# Minibinder design against an RNA-binding protein from Gammaproteobacteria

Target sequence: MLDKKQKRHLKARAHPLRPVVLTGQLGLTEAVLAEIDRALTAHELIKVRINAEDRQARREMAQQICDRLDAELVQILGHVATLYRENPEE

Starting binder: MKITEKQWKLLIEYIEKGFKIAKKYFDDEDYEIFLDAKNSGDPVLVLGVLRAQYYTLEGVPYNPEIAEILKKAKKLMEEIEAQN

Predicted starting complex, target first:
């Protein structure tokens, strides 16, 4: 679990990133989850645009993604969620 | 990152306008994130707020006022990236 200092550091790293995955009207399909999983594996720190209508729904979807993929939620601003999952070293 | 004082002021101006014009896509928590970034003095964090606004509004139904601010934001972001 990330503490406040770690989240602030990751926010600084994440701010120039553009979203790599967009959720659709169907929510978290297996295809969307697989795409997010690949992006986290490739980049560790990514942004996802969440198409839910209200903030609570967007937060719940972001948390569901993180629970399913063992990732951390760094921030949600508007429709953009920043996610982090550290890769094992090679 | 290096940005000019003019670029800093434009970042703040464009973010404020985005929150004003597109109120229904943002809330008080989003605005607090902006205030934290602005008060930090860190151009990386403030640029990140503008980018998150941009990507949020890029996907909403067409509105000419939103389209105008997105065009300006994109130009400013590209200018800062090109010089850094």
């Amino acid at each position: 679990m990330l503490d406040k200092k770690q989240k602030r550091h990751l926010k600084a790293r994440a701010h120039p990133l553009r979203p790599v995955v967009l959720t659709g009207q169907l929510g978290l399909t297996e295809a969307v989850l697989a795409e997010i999983d690949r992006a986290l594996t490739a980049h560790e720190l990514i942004k996802v645009r969440i198409n839910a209508e209200d903030r609570q729904a967007r937060r719940e979807m972001a948390q569901q993604i993180c629970d399913r993929l063992d990732a951390e939620l760094v921030q949600i601003l508007g429709h953009v969620a920043t996610l982090y999952r550290e890769n094992p070293e090679e | 990152m290096k940005i000019t004082e003019k670029q800093w002021k434009l970042l703040i101006e464009y973010i404020e306008k985005g929150f004003k014009i597109a109120k229904k896509y943002f809330d008080d928590e989003d605005y607090e994130i902006f205030l934290d970034a602005k008060n930090s003095g860190d151009p990386v964090l403030v640029l990140g707020v503008l980018r998150a606004q941009y990507y949020t509004l890029e996907g909403v139904p067409y509105n000419p006022e939103i389209a105008e601010i997105l065009k300006k934001a994109k130009k400013l972001m590209e200018e800062i990236e090109a010089q850094n």

All structures and binding outcomes here were computed by prediction, and none was measured in an experiment.

## The target's strands and the Leu77 patch

With p.Ala52Leu, the binder was predicted to hold the target more firmly. In the binder's third helix, Ala52 had touched only target Leu77, whereas leucine also reached Lys47 and Val80. The longer nonpolar side chain probably filled space against these strands, and the substitution was kept.

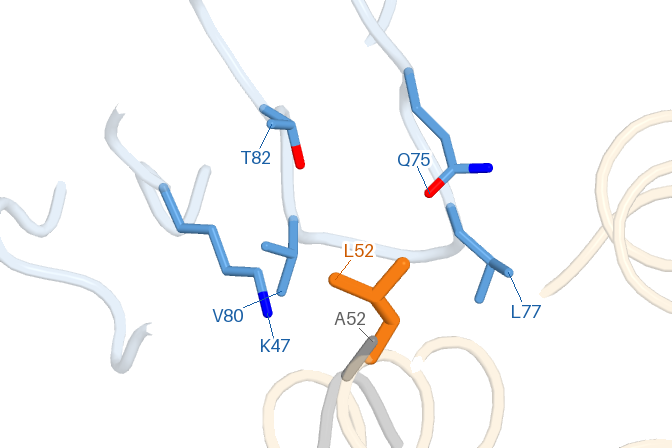
The p.Ala52Leu site with target Lys47, Leu77 and Val80, showing the old side chain in gray, the new in orange and target residues in blue. Throughout, dashed lines are the polar contacts of just the one model drawn; a bond that most other predictions lack is treated as absent in the text.

After p.Phe26Leu, the binder was expected to bind far less readily than the best design so far, and no reliable complex emerged. Binder loop residue Phe26 had lain against target Leu77 and Gly78, its backbone hydrogen-bonded to target Arg55. Leucine is also hydrophobic, so the ring's size or flatness probably mattered.

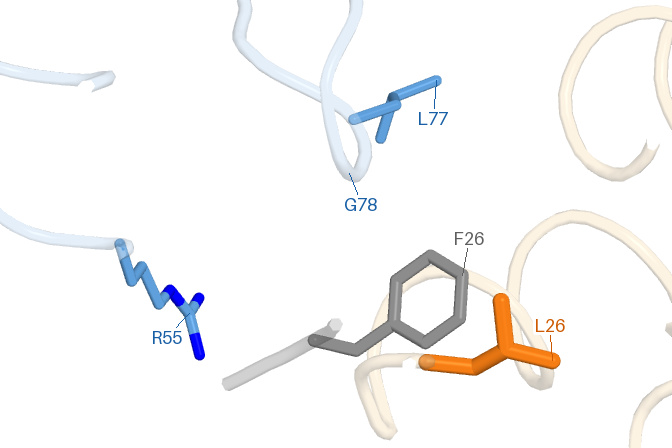
The p.Phe26Leu site with target Arg55, Leu77 and Gly78.

Together, p.Phe26Met, p.Glu29Val and p.Ile33Met made predicted binding far worse, again leaving the pose uncertain. Besides losing the ring, the binder's second helix gave up Glu29, which had paired with target Arg59, and Ile33, which had touched target Gln75 and Leu77. Their effects could not be separated.

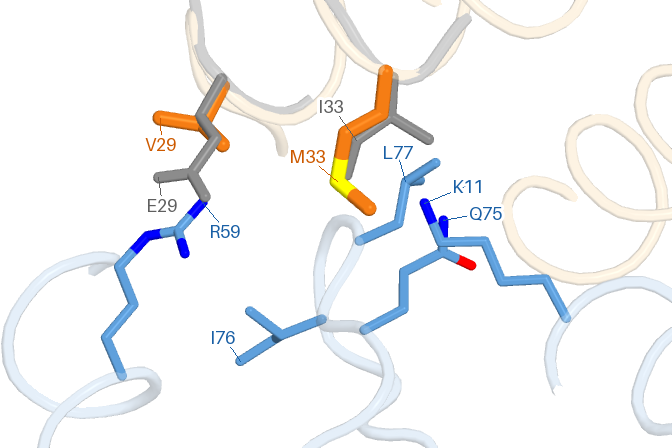
The p.Ile33Met and p.Glu29Val sites, laid onto the earlier design's pose, with target Arg59, Gln75 and Leu77.

## Around target His15 and the arginines

The p.Gly48Asn variant probably bound worse, according to the model. Gly48, in the binder's third helix, had only grazed target His15; asparagine rested against it and hydrogen-bonded to target Lys47 and Gln75. The added contacts did not explain the loss, though crowding or the cost of burying an amide might.

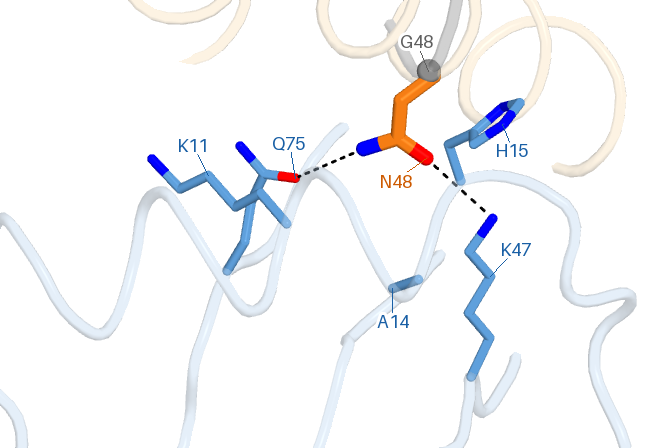
The p.Gly48Asn site with target His15, Lys47 and Gln75.

Modelling suggested that the binder gained affinity upon p.Arg51Tyr, which was carried forward. Binder Arg51 had touched target Pro16 and hydrogen-bonded to the His15 backbone. Tyrosine gave up that bond but lay against both residues, while binder Val44 gained contact with target Arg8 and a backbone hydrogen bond to His15. A neutral ring may have suited this basic surface better than another positive charge.

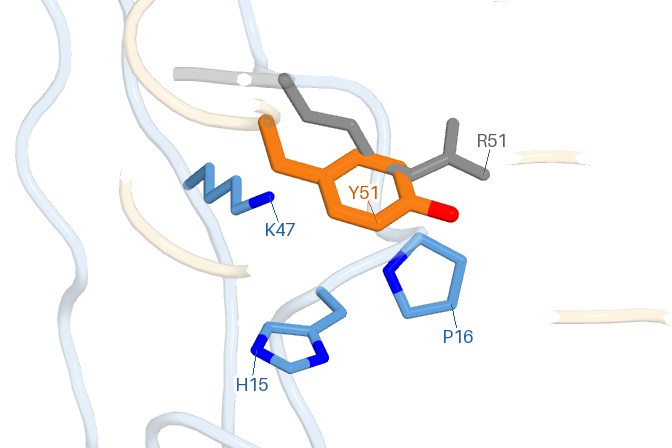
The p.Arg51Tyr site with target His15 and Pro16.

With p.Asp27Glu, p.Glu29Leu and p.Val44Leu, the predicted hold was far weaker, and the binder could not be placed reliably. Binder Asp27 and Glu29 had both formed salt bridges with target Arg55, while Val44 had sat against target Arg8 and Ala12. Lengthening one acid, removing the other or enlarging the valine could each have contributed.

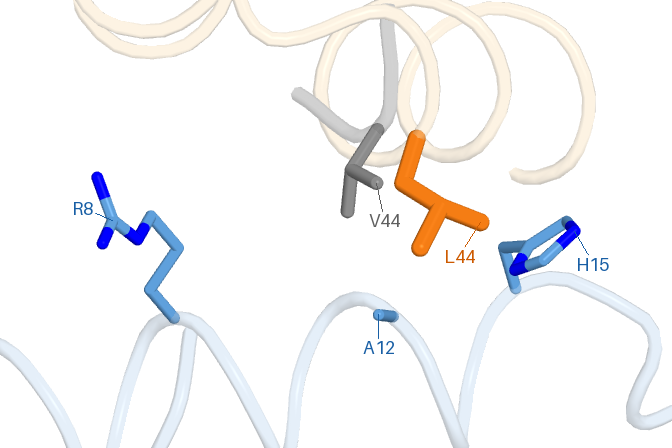
The p.Val44Leu site with target Arg8, Ala12 and His15.

Carrying p.Tyr55Phe, p.Gly59Ala and p.Ala73Val, the binder was expected to bind about as before, and the set was not adopted. Binder Phe55 kept tyrosine's contacts with the target's Leu17–Pro19 loop and added Pro16 and a backbone hydrogen bond to Arg49, so the hydroxyl seemed dispensable. Binder Ala59 touched target Arg49 where glycine had made a backbone hydrogen bond. Position 73, in the binder's fourth helix, made no lasting contact either way.

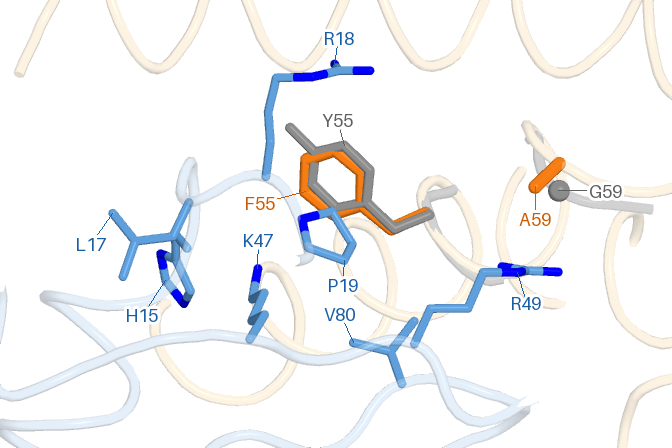
The p.Tyr55Phe and p.Gly59Ala sites with target Leu17, Arg18, Pro19 and Arg49.

The combination of p.Val44Glu, p.Tyr51Trp and p.Gly59Ala left predicted binding far worse. Binder Glu44 lost valine's contact with target Arg8 and its backbone bond to His15, Trp51 kept target His15 but lost Pro16, and Ala59 again touched target Arg49. The salt bridge from binder Asp30 to target Arg55 also disappeared, although Asp27 gained one with target Arg59. The interface appeared to have shifted, with no single substitution identifiable as the cause.

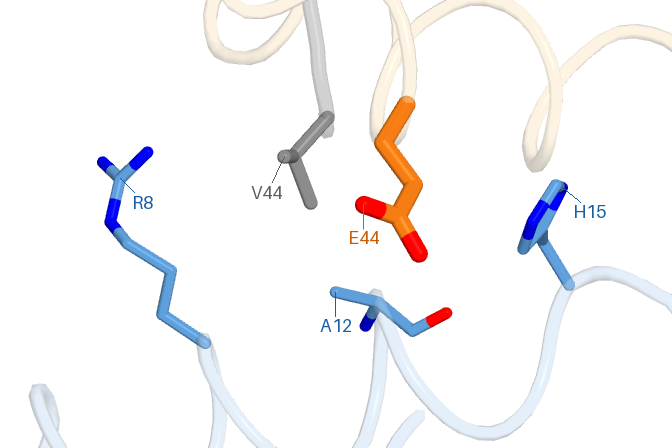
The p.Val44Glu site with target Arg8, Ala12 and His15.

The p.Asp30Phe variant probably bound far worse, as the model found no dependable pose. From the binder's second helix, Asp30 had paired with target Arg55, touched Leu77 and hydrogen-bonded to the Gly78 backbone. A bulky ring could supply neither polar interaction, which likely accounted for the loss.

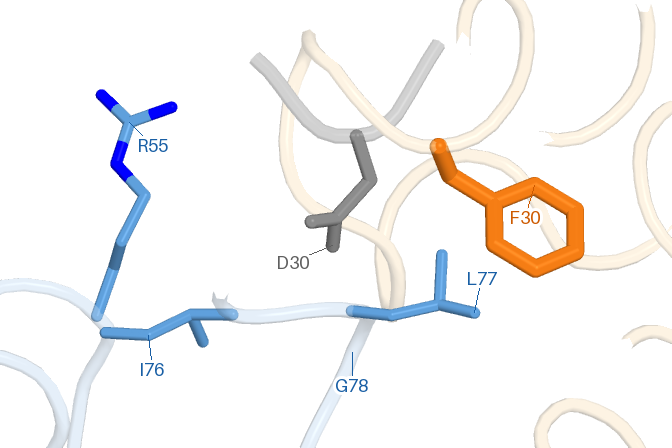
The p.Asp30Phe site with target Arg55, Leu77 and Gly78.

Modelling suggested that the binder retained its affinity upon p.Asp42Gln, which was not kept. Binder loop residue Asp42 had formed a salt bridge with target Arg8, which glutamine merely brushed. Binder Leu45 picked up contacts with target Arg8 and Lys11, while Glu29 lost its bridge to target Arg55. The Asp42 charge pair seemed expendable, or was offset by these shifts.

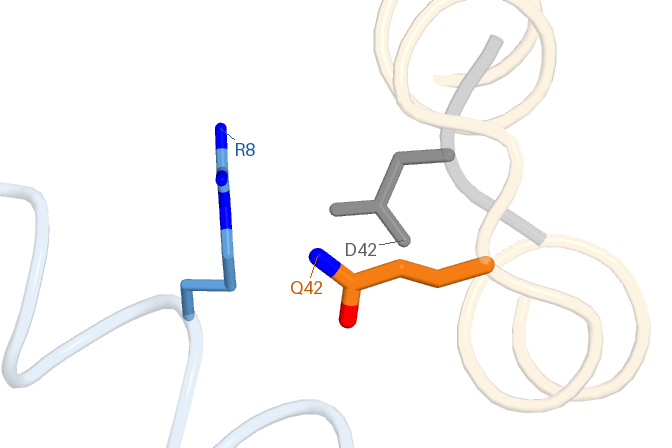
The p.Asp42Gln site with target Arg8.

## The target's loops and the strands beside them

With p.Phe19Met, p.Val49Leu and p.Tyr55Gln, the binder was predicted to hold the target more firmly, and all three were carried forward. Met19, in the binder's first helix, reached target Leu77 where phenylalanine had made no lasting contact, and binder Leu49 touched Leu77 as valine had. Binder Gln55 kept contact with target Pro19 but traded the ring's other packing for hydrogen bonds to the target's Leu17 backbone and Lys47, plus a backbone bond to Arg49. Fuller burial of Leu77, the new polar bonds or both could have helped.

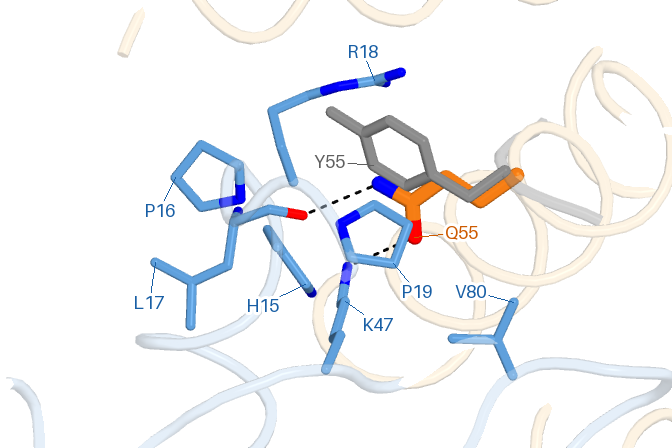
The p.Tyr55Gln site with target Leu17, Pro19 and Lys47.

After p.Tyr25Phe, the binder was expected to bind as readily as the best design so far, which stayed unchanged. Both rings lay against target His79 from this binder loop position, suggesting that the hydroxyl added little.

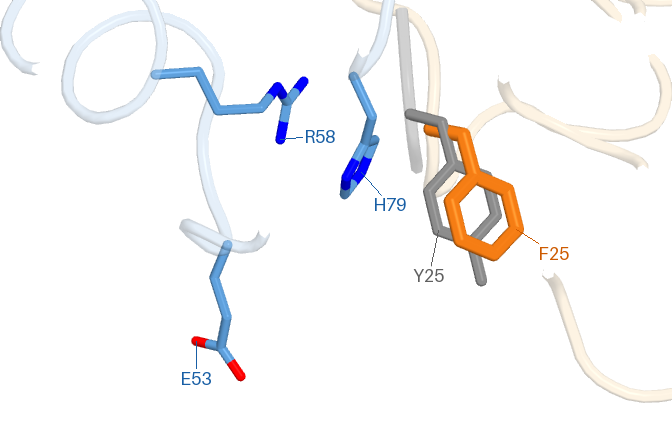
The p.Tyr25Phe site with target His79.

With p.Leu52Val in place, predicted binding was far worse. Valine kept target Leu77 and Val80 but no longer reached Lys47 or Gln75, and binder Met19 and Phe26 also lost touch with Leu77. As with the original alanine, a shorter side chain apparently left this site underfilled.

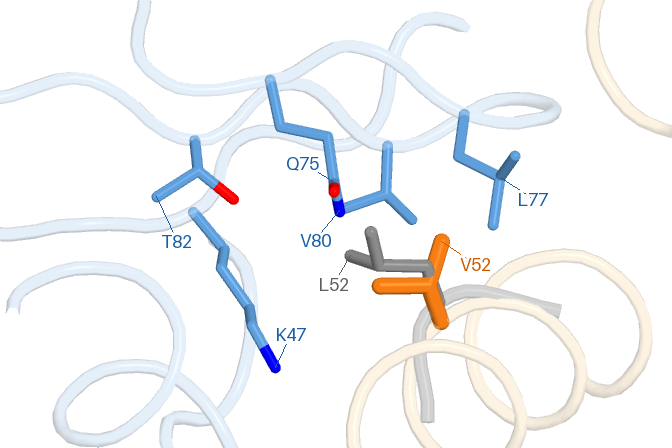
The p.Leu52Val site with target Lys47, Gln75, Leu77 and Val80.

## The target's helices and the edges of the site

The p.Val44Glu variant, now tested alone, probably bound worse in the model. Glutamate kept the contacts with target Ala12 and His15 but lost Arg8 instead of forming a salt bridge with it. This spot seemed to prefer compact nonpolar packing, despite the positive charges nearby.

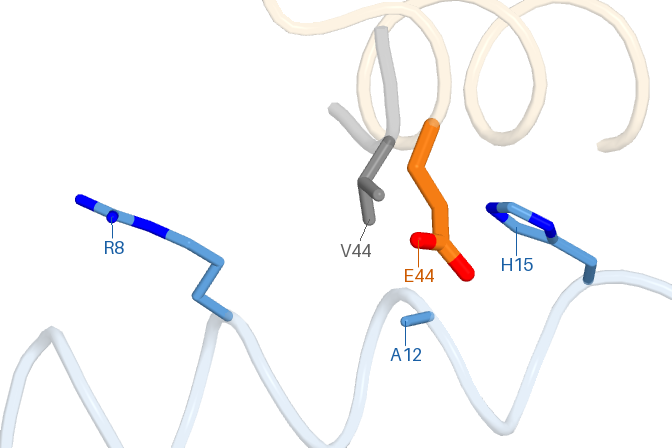
The p.Val44Glu site with target Arg8, Ala12 and His15.

Modelling suggested a large loss of affinity upon p.Asp28Gln, p.Glu29Tyr and p.Gln55Tyr, with no trustworthy pose. Binder Asp28 had made no lasting contact, Glu29 had paired with target Arg59, and Gln55 had hydrogen-bonded to target Leu17 and Lys47. Tyrosine at binder position 55 had been compatible with earlier designs, which cast suspicion on the lost acids without proving it.

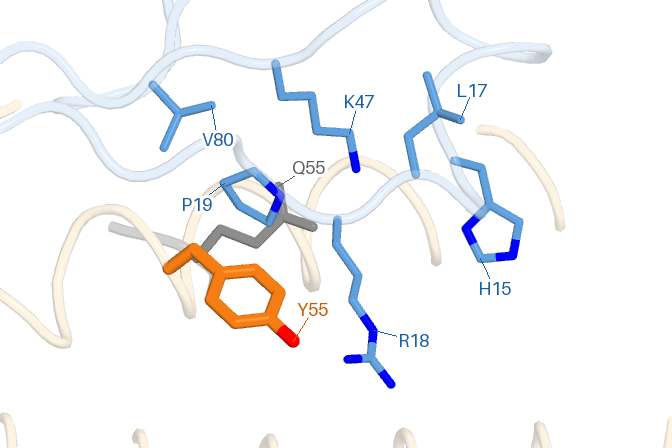
The p.Gln55Tyr site with target Leu17, Pro19 and Lys47.

With p.Ile33Met, the binder was predicted to hold the target just as firmly, and isoleucine stayed. Methionine touched target Gln75 instead of Leu77, an apparently even exchange. That tolerance suggested that the earlier failure involving this substitution owed more to the changes at binder Phe26 or Glu29.

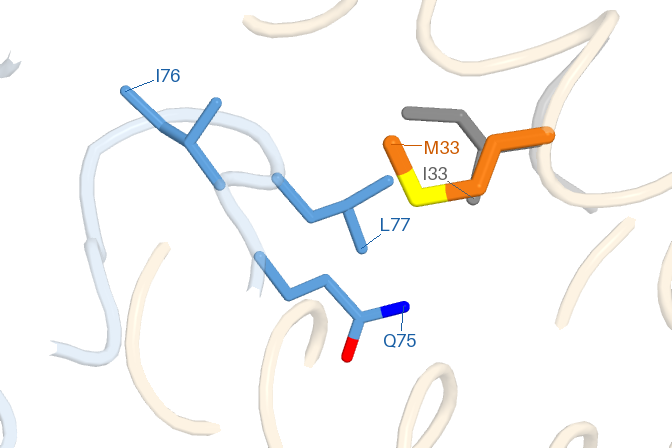
The p.Ile33Met site with target Gln75 and Leu77.

## The complex as a whole

The best design overall carried p.Phe19Met, p.Val49Leu, p.Arg51Tyr, p.Ala52Leu and p.Tyr55Gln. It was predicted to bind far better than the starting binder, with a confidently modelled interface.

Final binder: MKITEKQWKLLIEYIEKGMKIAKKYFDDEDYEIFLDAKNSGDPVLVLGLLYLQYQTLEGVPYNPEIAEILKKAKKLMEEIEAQN

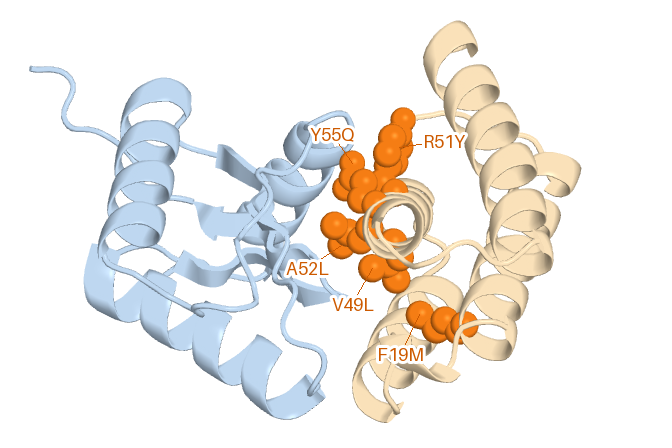
The whole final complex, with the target in pale blue, the binder in pale orange and the side chains that differ from the start as orange spheres.

## What the target wanted from a binder

The predictions favored a hydrophobic cluster around target Leu77. Binder position 52 needed leucine's reach across the strands, and position 26 preferred its phenylalanine ring, with Met19, Ile33 and Leu49 completing the cluster. Beside it, binder Asp30 and Thr56 hydrogen-bonded to the backbone of the target's Leu77–His79 stretch.

Near target His15, the predictions favored valine at binder position 44, glycine at 48 and tyrosine at 51. Glutamine at binder position 55 offered hydrogen bonds to target Leu17 and Lys47, though its benefit was never isolated. Acids facing target Arg55 and Arg59 looked worth preserving: every variant lacking binder Glu29 fared far worse, albeit always alongside other substitutions.

The changes to avoid, on these predictions, were shrinking binder residues 26 or 52, replacing Asp30 with a bulky nonpolar group, and putting an amide at 48 or an acid at 44. Binder positions 25, 33 and 42 each tolerated the one substitution tested there alone.